Designing a nanobody against a bacterial TetR family regulator

The starting design is a nanobody of 113 residues that sits against a mostly helical patch of a bacterial TetR family transcriptional regulator. All structures and binding effects described here are computed, and however plausible they look, none has been measured.

Target sequence: MERKRRSATGEQSRRAILDAALDCFSRLGWAATTIEDIRKVSGASVGSVYHHFGAKEGIAVALYIDCLRLHQESLRGRLERKHDAEAFVRTIVTHHIAWSREHPEAARYLLRMRREEAVAAAEQEIQSATGDFIREGFSRMKAHAQAGELLPLPPAVYMPLMLGPAQELLRAWANGQVELKAGIEKVLADAAWRCLRPETAPSRKVP

Starting nanobody: DVQLVESGGGLVQPGGSLRLSCAASESIAGILALAWYRQGPGEQRELVAVIFKTGNINYADSVKGRFTISRDNAKNMVYLLMSNLRPEDTAVYYCNRAGEPPWGQGTQVTVSS

In silico complex, binder last:
């Protein structure tokens, strides 16, 4: 075999480092995790870590993007083009809870690291890597609003009203303060739809 | 804490095969990373193979193509199938989560030339 042909790719090494980082950050926390901790779990060399990520902060940003992409791909699989505004709103809300149950380490990572300076400093990189799905979601929300299928609101208000309560519940869950008990996603989805559904003219018969 | 107990080591000729087993005291389904490490005479402990909850696997270059790691979450077992064994594979093999103490007793693999 020629020495120049490698059976493992740089992508294999990169993925191993990211998987190991999620394990380490979940067990040890962001601040306490060292590159050596990640190396011991991934099998990566010091050189490989620095080549792919530069520093611990680079690993954190890459992992953040990876977790966001995992979430977005999962949500894309749940959303259907035929969904009306109600189904669209409810699916987004229930998905955020369901995904957090299915991927608790990734969900906690996203919630905790959103406020970290390393992630905040990389906002443009994160938006470049994950922004298309977000823009598609906003565009679809706007289309529903223009069709009269949502309460007319300033555009910046739709997402906070739809997802704000769920995100705050998930923050409390990530901090160990509450459990994601069965059925909570329906409560949140019902509330989101009540906030966003179009106003019905007063009626003597059916509201 | 999960306790992990290694077994299946032994004496084998070069080119031979062994299957190592690692029995966990609790469910391993939620463990993000499970791995085999080895330590040869006078050497530092090194990663051999890791299997993640995501299904991703990584091998040390020295064993790639010869060793296979797997996990059976239903039986709470981790396995290392070793084939085409070489004298340099002689070591005590340890099953561990995340490469952190405490380490088990390990299982000795000896490949005699």
């Amino acid at each position: 075999m020629e020495r120049k042909r490698r059976s493992a790719t740089g992508e294999q090494s990169r993925r191993a480092i990211l998987d190991a980082a999620l394990d380490c950050f979940s067990r040890l926390g962001w601040a306490a995790t060292t590159i050596e901790d990640i190396r011991k779990v991934s099998g990566a060399s010091v050189g490989s870590v620095y080549h792919h990520f530069g520093a611990k902060e680079g690993i954190a940003v890459a992992l953040y993007i990876d977790c966001l992409r995992l979430h977005q791909e999962s949500l894309r699989g749940r959303l259907e083009r035929k969904h009306d505004a109600e189904a669209f709103v409810r699916t987004i809300v229930t998905h955020h809870i369901a995904w957090s149950r299915e991927h608790p380490e990734a969900a906690r990572y996203l919630l905790r690291m959103r406020r970290e300076e390393a992630v905040a400093a990389a906002e443009q990189e994160i938006q470049s890597a994950t922004g298309d799905f977000i823009r598609e979601g906003f565009s679809r929300m706007k289309a529903h609003a223009q069709a009269g299928e949502l309460l007319p609101l300033p555009p910046a208000v739709y997402m906070p009203l739809m997802l704000g309560p769920a995100q705050e519940l998930l923050r409390a869950w990530a901090n160990g303060q509450v459990e994601l008990k069965a059925g909570i996603e329906k409560v949140l989805a019902d509330a989101a739809w009540r906030c966003l559904r179009p106003e019905t003219a007063p009626s003597r018969k059916v509201p | 804490d999960v306790q992990l107990v290694e077994s299946g080591g032994g004496l084998v000729q070069p080119g031979g095969s062994l299957r190592l087993s690692c029995a966990a005291s609790e469910s391993i389904a939620g463990i993000l990373a499970l791995a085999w490490y080895r330590q040869g005479p006078g050497e530092q402990r090194e990663l051999v193979a890791v299997i993640f909850k995501t299904g991703n696997i990584n091998y040390a270059d020295s064993v790639k193509g010869r060793f296979t790691i797997s996990r059976d979450n239903a039986k709470n077992m981790v396995y290392l199938l070793m084939s085409n064994l070489r004298p340099e594979d002689t070591a005590v093999y340890y099953c561990n989560r995340a490469g952190e103490p405490p380490w088990g007793q390990g299982t000795q693999v000896t490949v005699s030339s």

Residues are numbered sequentially along each chain, not by an antibody scheme. The binder's CDR2 supplies most of the contacts. Its F52 lies across target A16, D19, A20 and V41, its T54 and N56 hydrogen bond to target D19, and its K53 forms a salt bridge with target E105. Binder I57 and N58 reach target Q12, A16 and S42.

Around this loop, binder L32 in CDR1 rests against target L22, D23 and E105, binder A98 in CDR3 touches target V41, and framework Y37 hydrogen bonds to the backbone of target K40. Each variant makes one replacement in the binder and is compared with the parent sequence, meaning the best design up to that point.

Does N56Y, in CDR2, improve recognition of the target? No, predicted recognition worsens sharply. The asparagine hydrogen bonds to target D19, whereas the tyrosine variant cannot be placed reliably on the target. Tyrosine can also donate a hydrogen bond, but its hydroxyl sits at the end of a bulky ring and probably cannot reproduce the short amide's geometry.

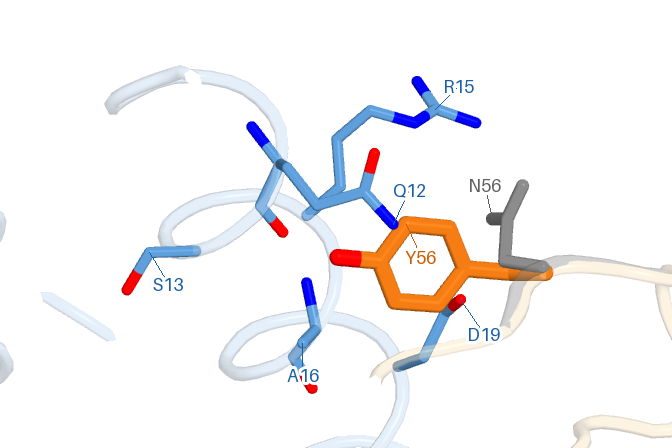
N56Y laid onto the earlier design's pose near target Q12, R15, A16 and D19, with the old side chain gray, the new one orange and target residues blue. The close-ups each come from a single predicted structure, whose polar contacts are dashed; the description keeps to bonds found in a majority of the models.

Is binding gained or reduced with N56R? It is greatly reduced in the prediction. An arginine might seem a natural partner for target D19, yet the asparagine's hydrogen bond gives way to an uncertain binding mode. Together with the tyrosine result, this suggests that the position needs a compact side chain more than an opposite charge.

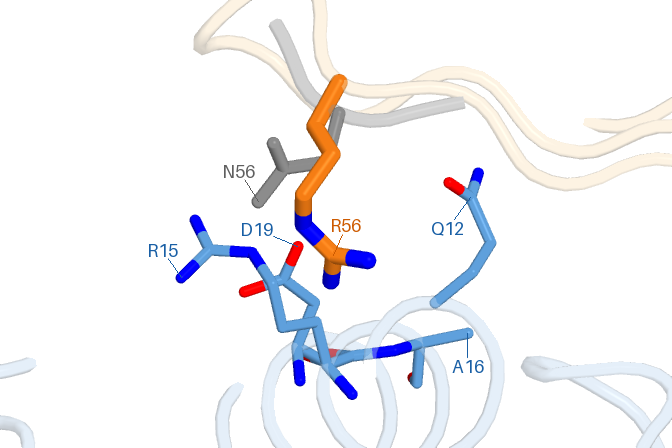
N56R laid onto the earlier design's pose, with target Q12, R15, A16 and D19.

Does I57Q, one step along CDR2, disrupt association with the target? No, modelled association is essentially unaffected. The isoleucine hydrogen bonds to target Q12 through its backbone, while the glutamine only grazes that residue. This contact appears to matter little, and the parent sequence stays.

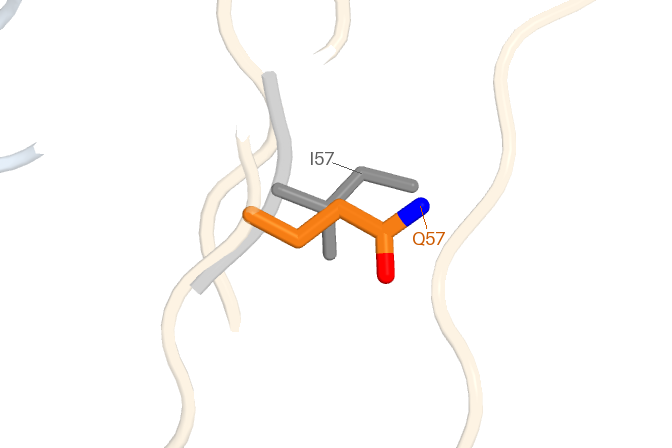
Close-up of I57Q, with no target residue near enough to be drawn.

Does L32P, in CDR1, give better recognition? No, recognition is predicted to worsen. The leucine lies against target L22, D23 and E105, but with proline no dependable arrangement emerges. Proline has a shorter reach and constrains the backbone, and either property could unsettle this contact.

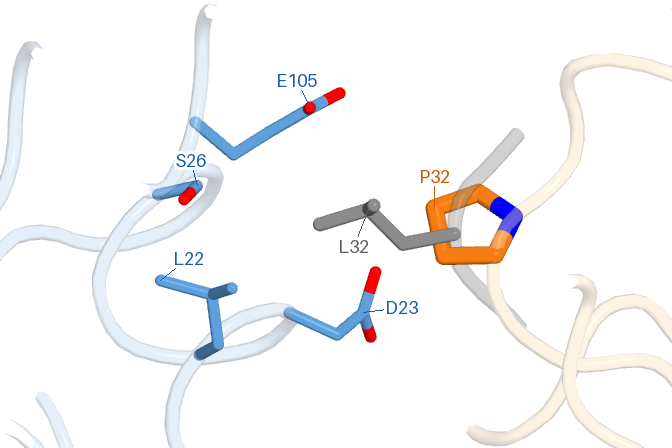
L32P beside target L22, D23, S26 and E105.

Is binding gained or reduced with L32F? Predicted binding is gained, by a large margin. Phenylalanine keeps the leucine's contacts with target L22, D23 and E105 and extends to D19, while binder N56 also settles against D19. The broad ring probably covers more of L22 and the carbon portions of the surrounding acidic side chains. L32F enters the parent sequence.

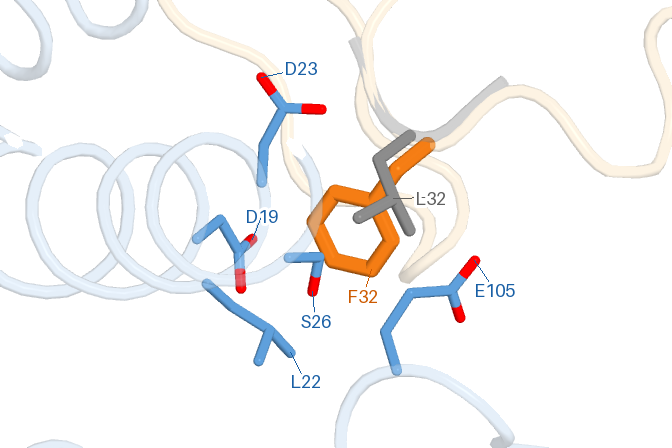
L32F beside target D19, L22, D23, S26 and E105.

Does G99N, in CDR3, disrupt association? No, it is predicted to promote association. The glycine has no consistent partner, whereas the asparagine leans against target K40. That new contact, polar in character and so suited to a lysine's surroundings, seems to outweigh the loss of binder N56's recently gained packing against target D19. G99N is carried forward alongside L32F.

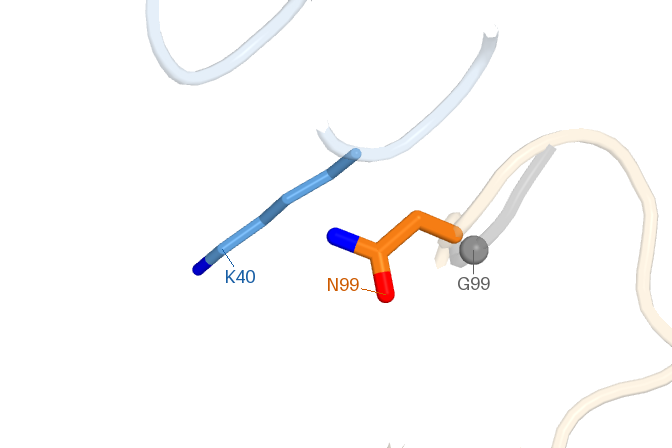
G99N next to target K40.

Does I57Y improve recognition? No, computed recognition is about the same. The tyrosine rests against target Q12 in place of the backbone hydrogen bond. Elsewhere, binder N56 gains contact with target R15 and binder N99 loses contact with target K40. These changes may offset one another, and the parent sequence keeps I57.

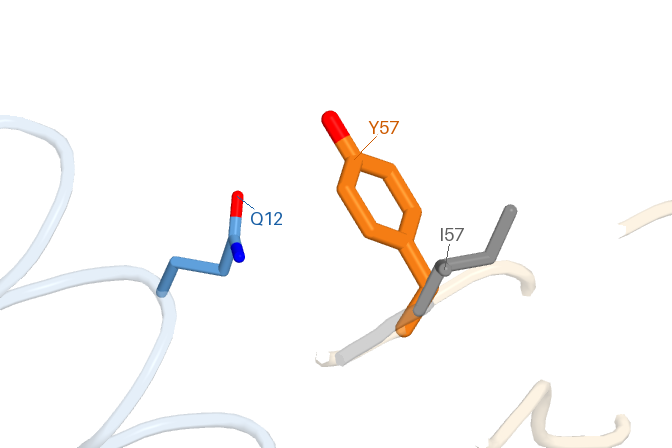
I57Y next to target Q12.

Is binding gained or reduced with A98G, in CDR3? It is gained, according to the prediction. The alanine touches target V41, and the glycine exchanges that contact for a backbone hydrogen bond to target R27. Removing a side chain can help when it frees the main chain, and here it plausibly lets the loop turn toward the arginine. The parent sequence now carries L32F/A98G/G99N.

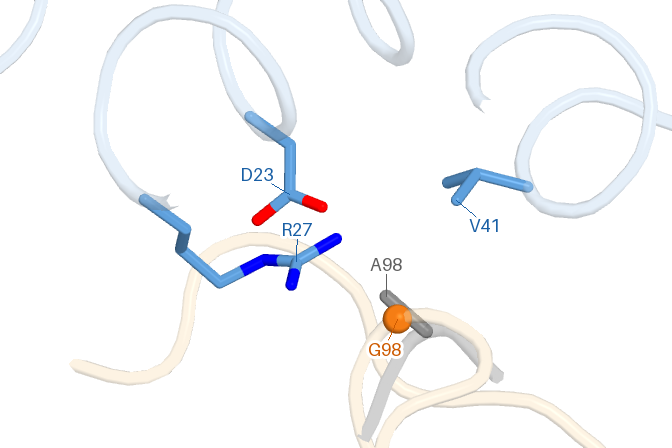
A98G with target D23, R27 and V41.

Does I57Y disrupt association now that the parent sequence includes A98G? No, predicted association is again about unchanged. This time the tyrosine both keeps the backbone hydrogen bond to target Q12 and lies against that residue, and binder V50 gains contact with target S42. Extra contacts do not automatically make a better design, and the replacement is not kept.

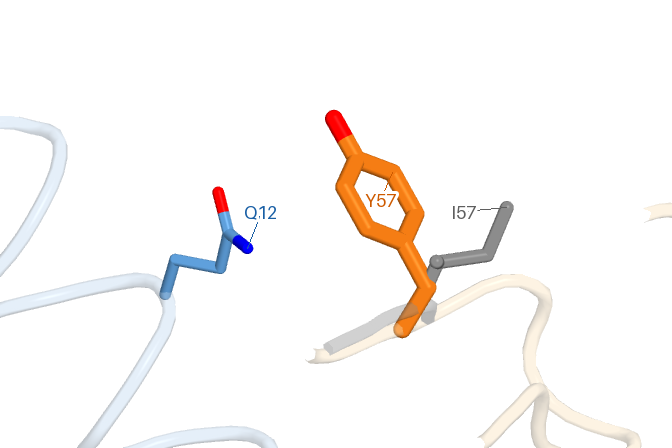
The I57Y replacement beside target Q12.

Does T54S, in CDR2, lead to better recognition? No, modelled recognition becomes much worse. The threonine both hydrogen bonds to target D19 and presses against it, while the serine variant has no trustworthy placement. Serine retains the hydroxyl, so the missing methyl group is the likely cause. It may add packing and hold the hydroxyl in the orientation D19 requires.

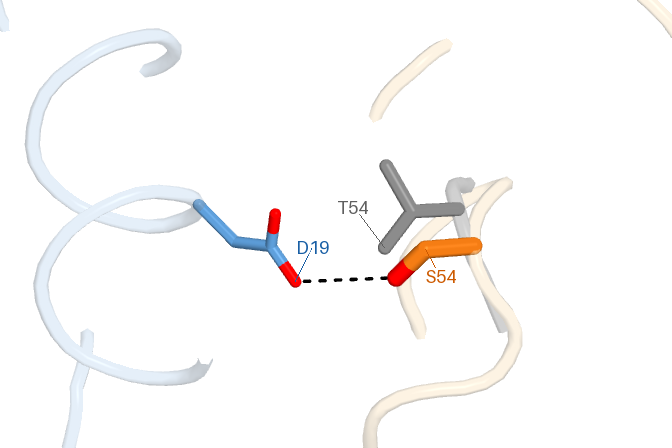
T54S next to target D19.

Is binding gained or reduced with V50I, also in CDR2? Expected binding is strongly reduced. The valine just brushes target V41 and S42, and the isoleucine makes fuller contact with V41. Binder N56 also reaches target R15, but binder F52 loses target A16 and binder T54 loses its packing against target D19. The added carbon seems to nudge the loop away from more valuable contacts.

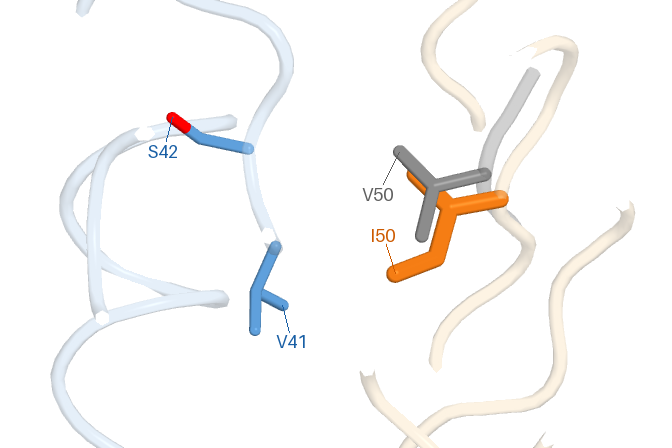
V50I beside target V41 and S42.

Does V50S disrupt association? Yes, association is disrupted in the model, though less severely than with isoleucine. The serine turns the valine's light touch into a hydrogen bond to the backbone of target V41, but binder F52 again loses target A16. Since both a larger and a smaller residue have this effect, valine may serve to position the neighbouring ring.

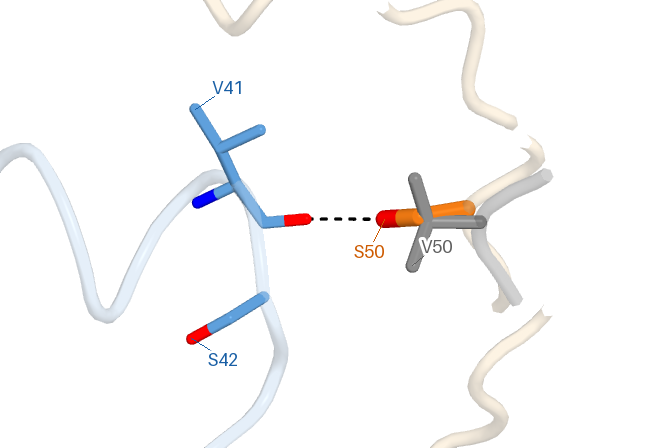
V50S beside target V41 and S42.

Does F32N, in CDR1, improve recognition? No, predicted recognition falls steeply. Where the phenylalanine spans target D19, L22, D23 and E105, the asparagine reaches only D23. Binder A33 also loses target D23, and binder F52 loses target V41. Despite the acidic surroundings, the results with leucine, proline, phenylalanine and asparagine suggest that this position needs a large nonpolar surface.

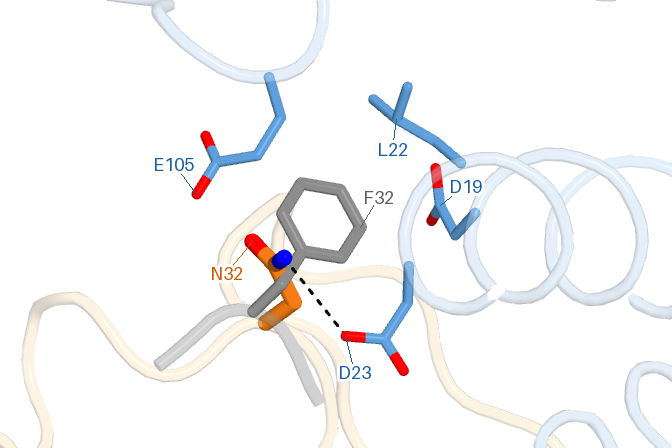
F32N with target D19, L22, D23 and E105.

Is binding gained or reduced with K53N, in CDR2? The prediction is reduced binding. The lysine forms a salt bridge with target E105, and the asparagine finds no lasting partner. Being shorter and neutral, it presumably lacks both the reach and the charge to engage the glutamate.

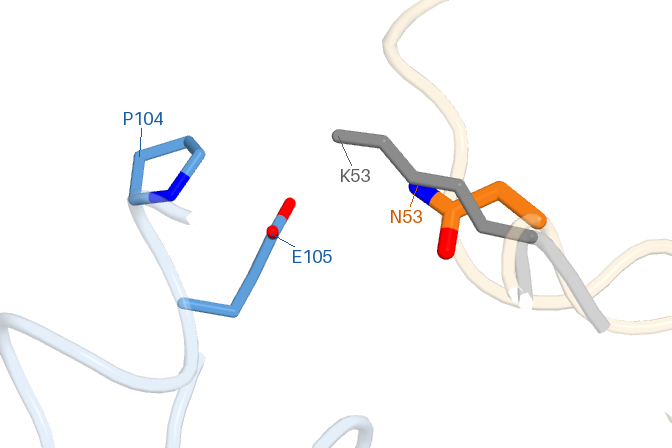
K53N near target P104 and E105.

Does V50L disrupt association? Yes, modelled association is badly disrupted. The valine sits lightly by target V41 and S42, while the leucine leaves the binder's position uncertain. As with isoleucine, extra bulk probably crowds this spot. A residue that scarcely contacts the target can still have tight size requirements.

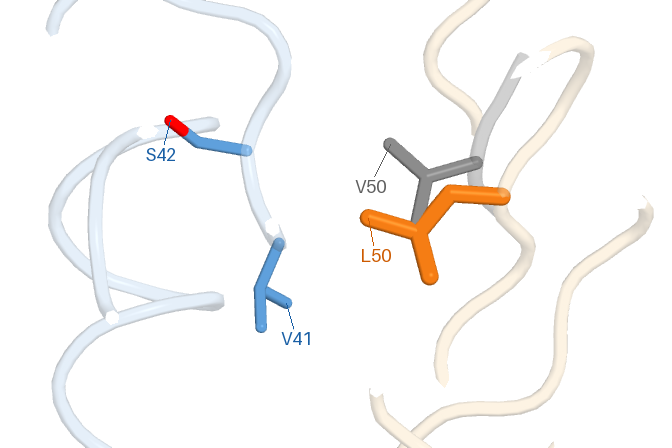
V50L beside target V41 and S42.

Does F52N, in CDR2, give better recognition? No, computed recognition is far poorer. The phenylalanine bridges target A16, D19, A20 and V41, and without it no convincing complex is found. The alanines and valine form a nonpolar surface that suits a flat ring, and a small polar amide is unlikely to cover it.

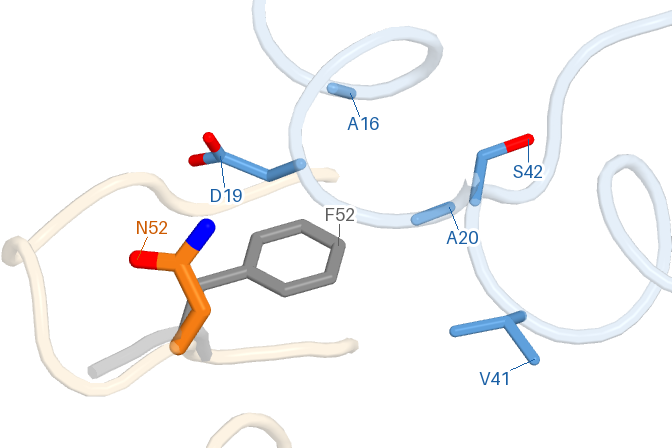
F52N laid onto the earlier design's pose, with target A16, D19, A20, V41 and S42.

Is binding gained or reduced with N99L, in CDR3? Predicted binding is heavily reduced. The asparagine lies against target K40, whereas the leucine variant cannot be positioned with any assurance. The two side chains are similar in size, so polarity or backbone preference may be what matters, although the contacts do not settle this.

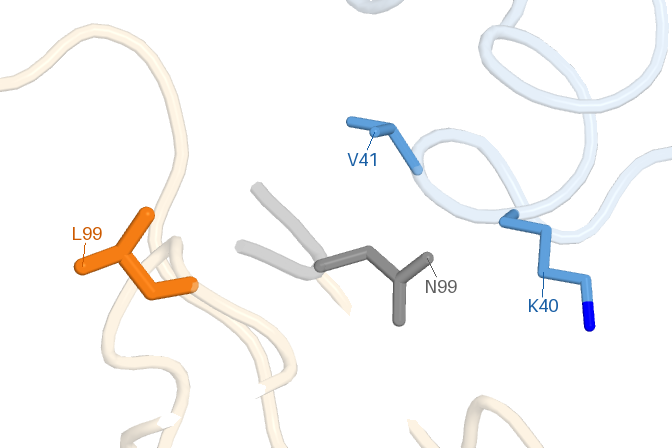
N99L laid onto the earlier design's pose, with target K40 and V41.

The best design overall is L32F/A98G/G99N, which has a confidently modelled interface and is predicted to bind far better than the start. It retains the original CDR2 contacts and the Y37 hydrogen bond. In this complex, binder A33 also touches target D23, framework L47 touches target G43, and binder E100 forms a salt bridge with target R27.

Final nanobody: DVQLVESGGGLVQPGGSLRLSCAASESIAGIFALAWYRQGPGEQRELVAVIFKTGNINYADSVKGRFTISRDNAKNMVYLLMSNLRPEDTAVYYCNRGNEPPWGQGTQVTVSS

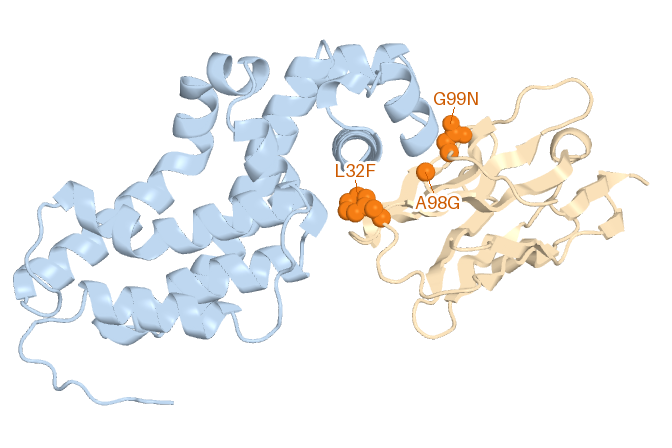
The whole final complex, with the target pale blue, the binder pale orange and the side chains that differ from the start shown as orange spheres.

For this target, the predictions favor aromatic rings at two binder positions: F32 over target D19, L22, D23 and E105, and F52 over target A16, D19, A20 and V41. They favor compact hydrogen bonding partners for target D19, namely T54 with its methyl group and N56, and a long positive side chain at binder position 53 for target E105. In CDR3, they favor glycine at 98, whose backbone meets target R27, and asparagine at 99 beside target K40. Binder position 50 does best with valine, while position 57 tolerates glutamine or tyrosine without benefit.

The predictions argue against asparagine in place of either ring or of K53, proline at 32, serine at 54, bulky residues at 56, leucine at 99, and enlarging or shrinking V50. Above all, they discourage buying a new contact at the expense of the way F52 and T54 sit on the target helix that carries A16 and D19.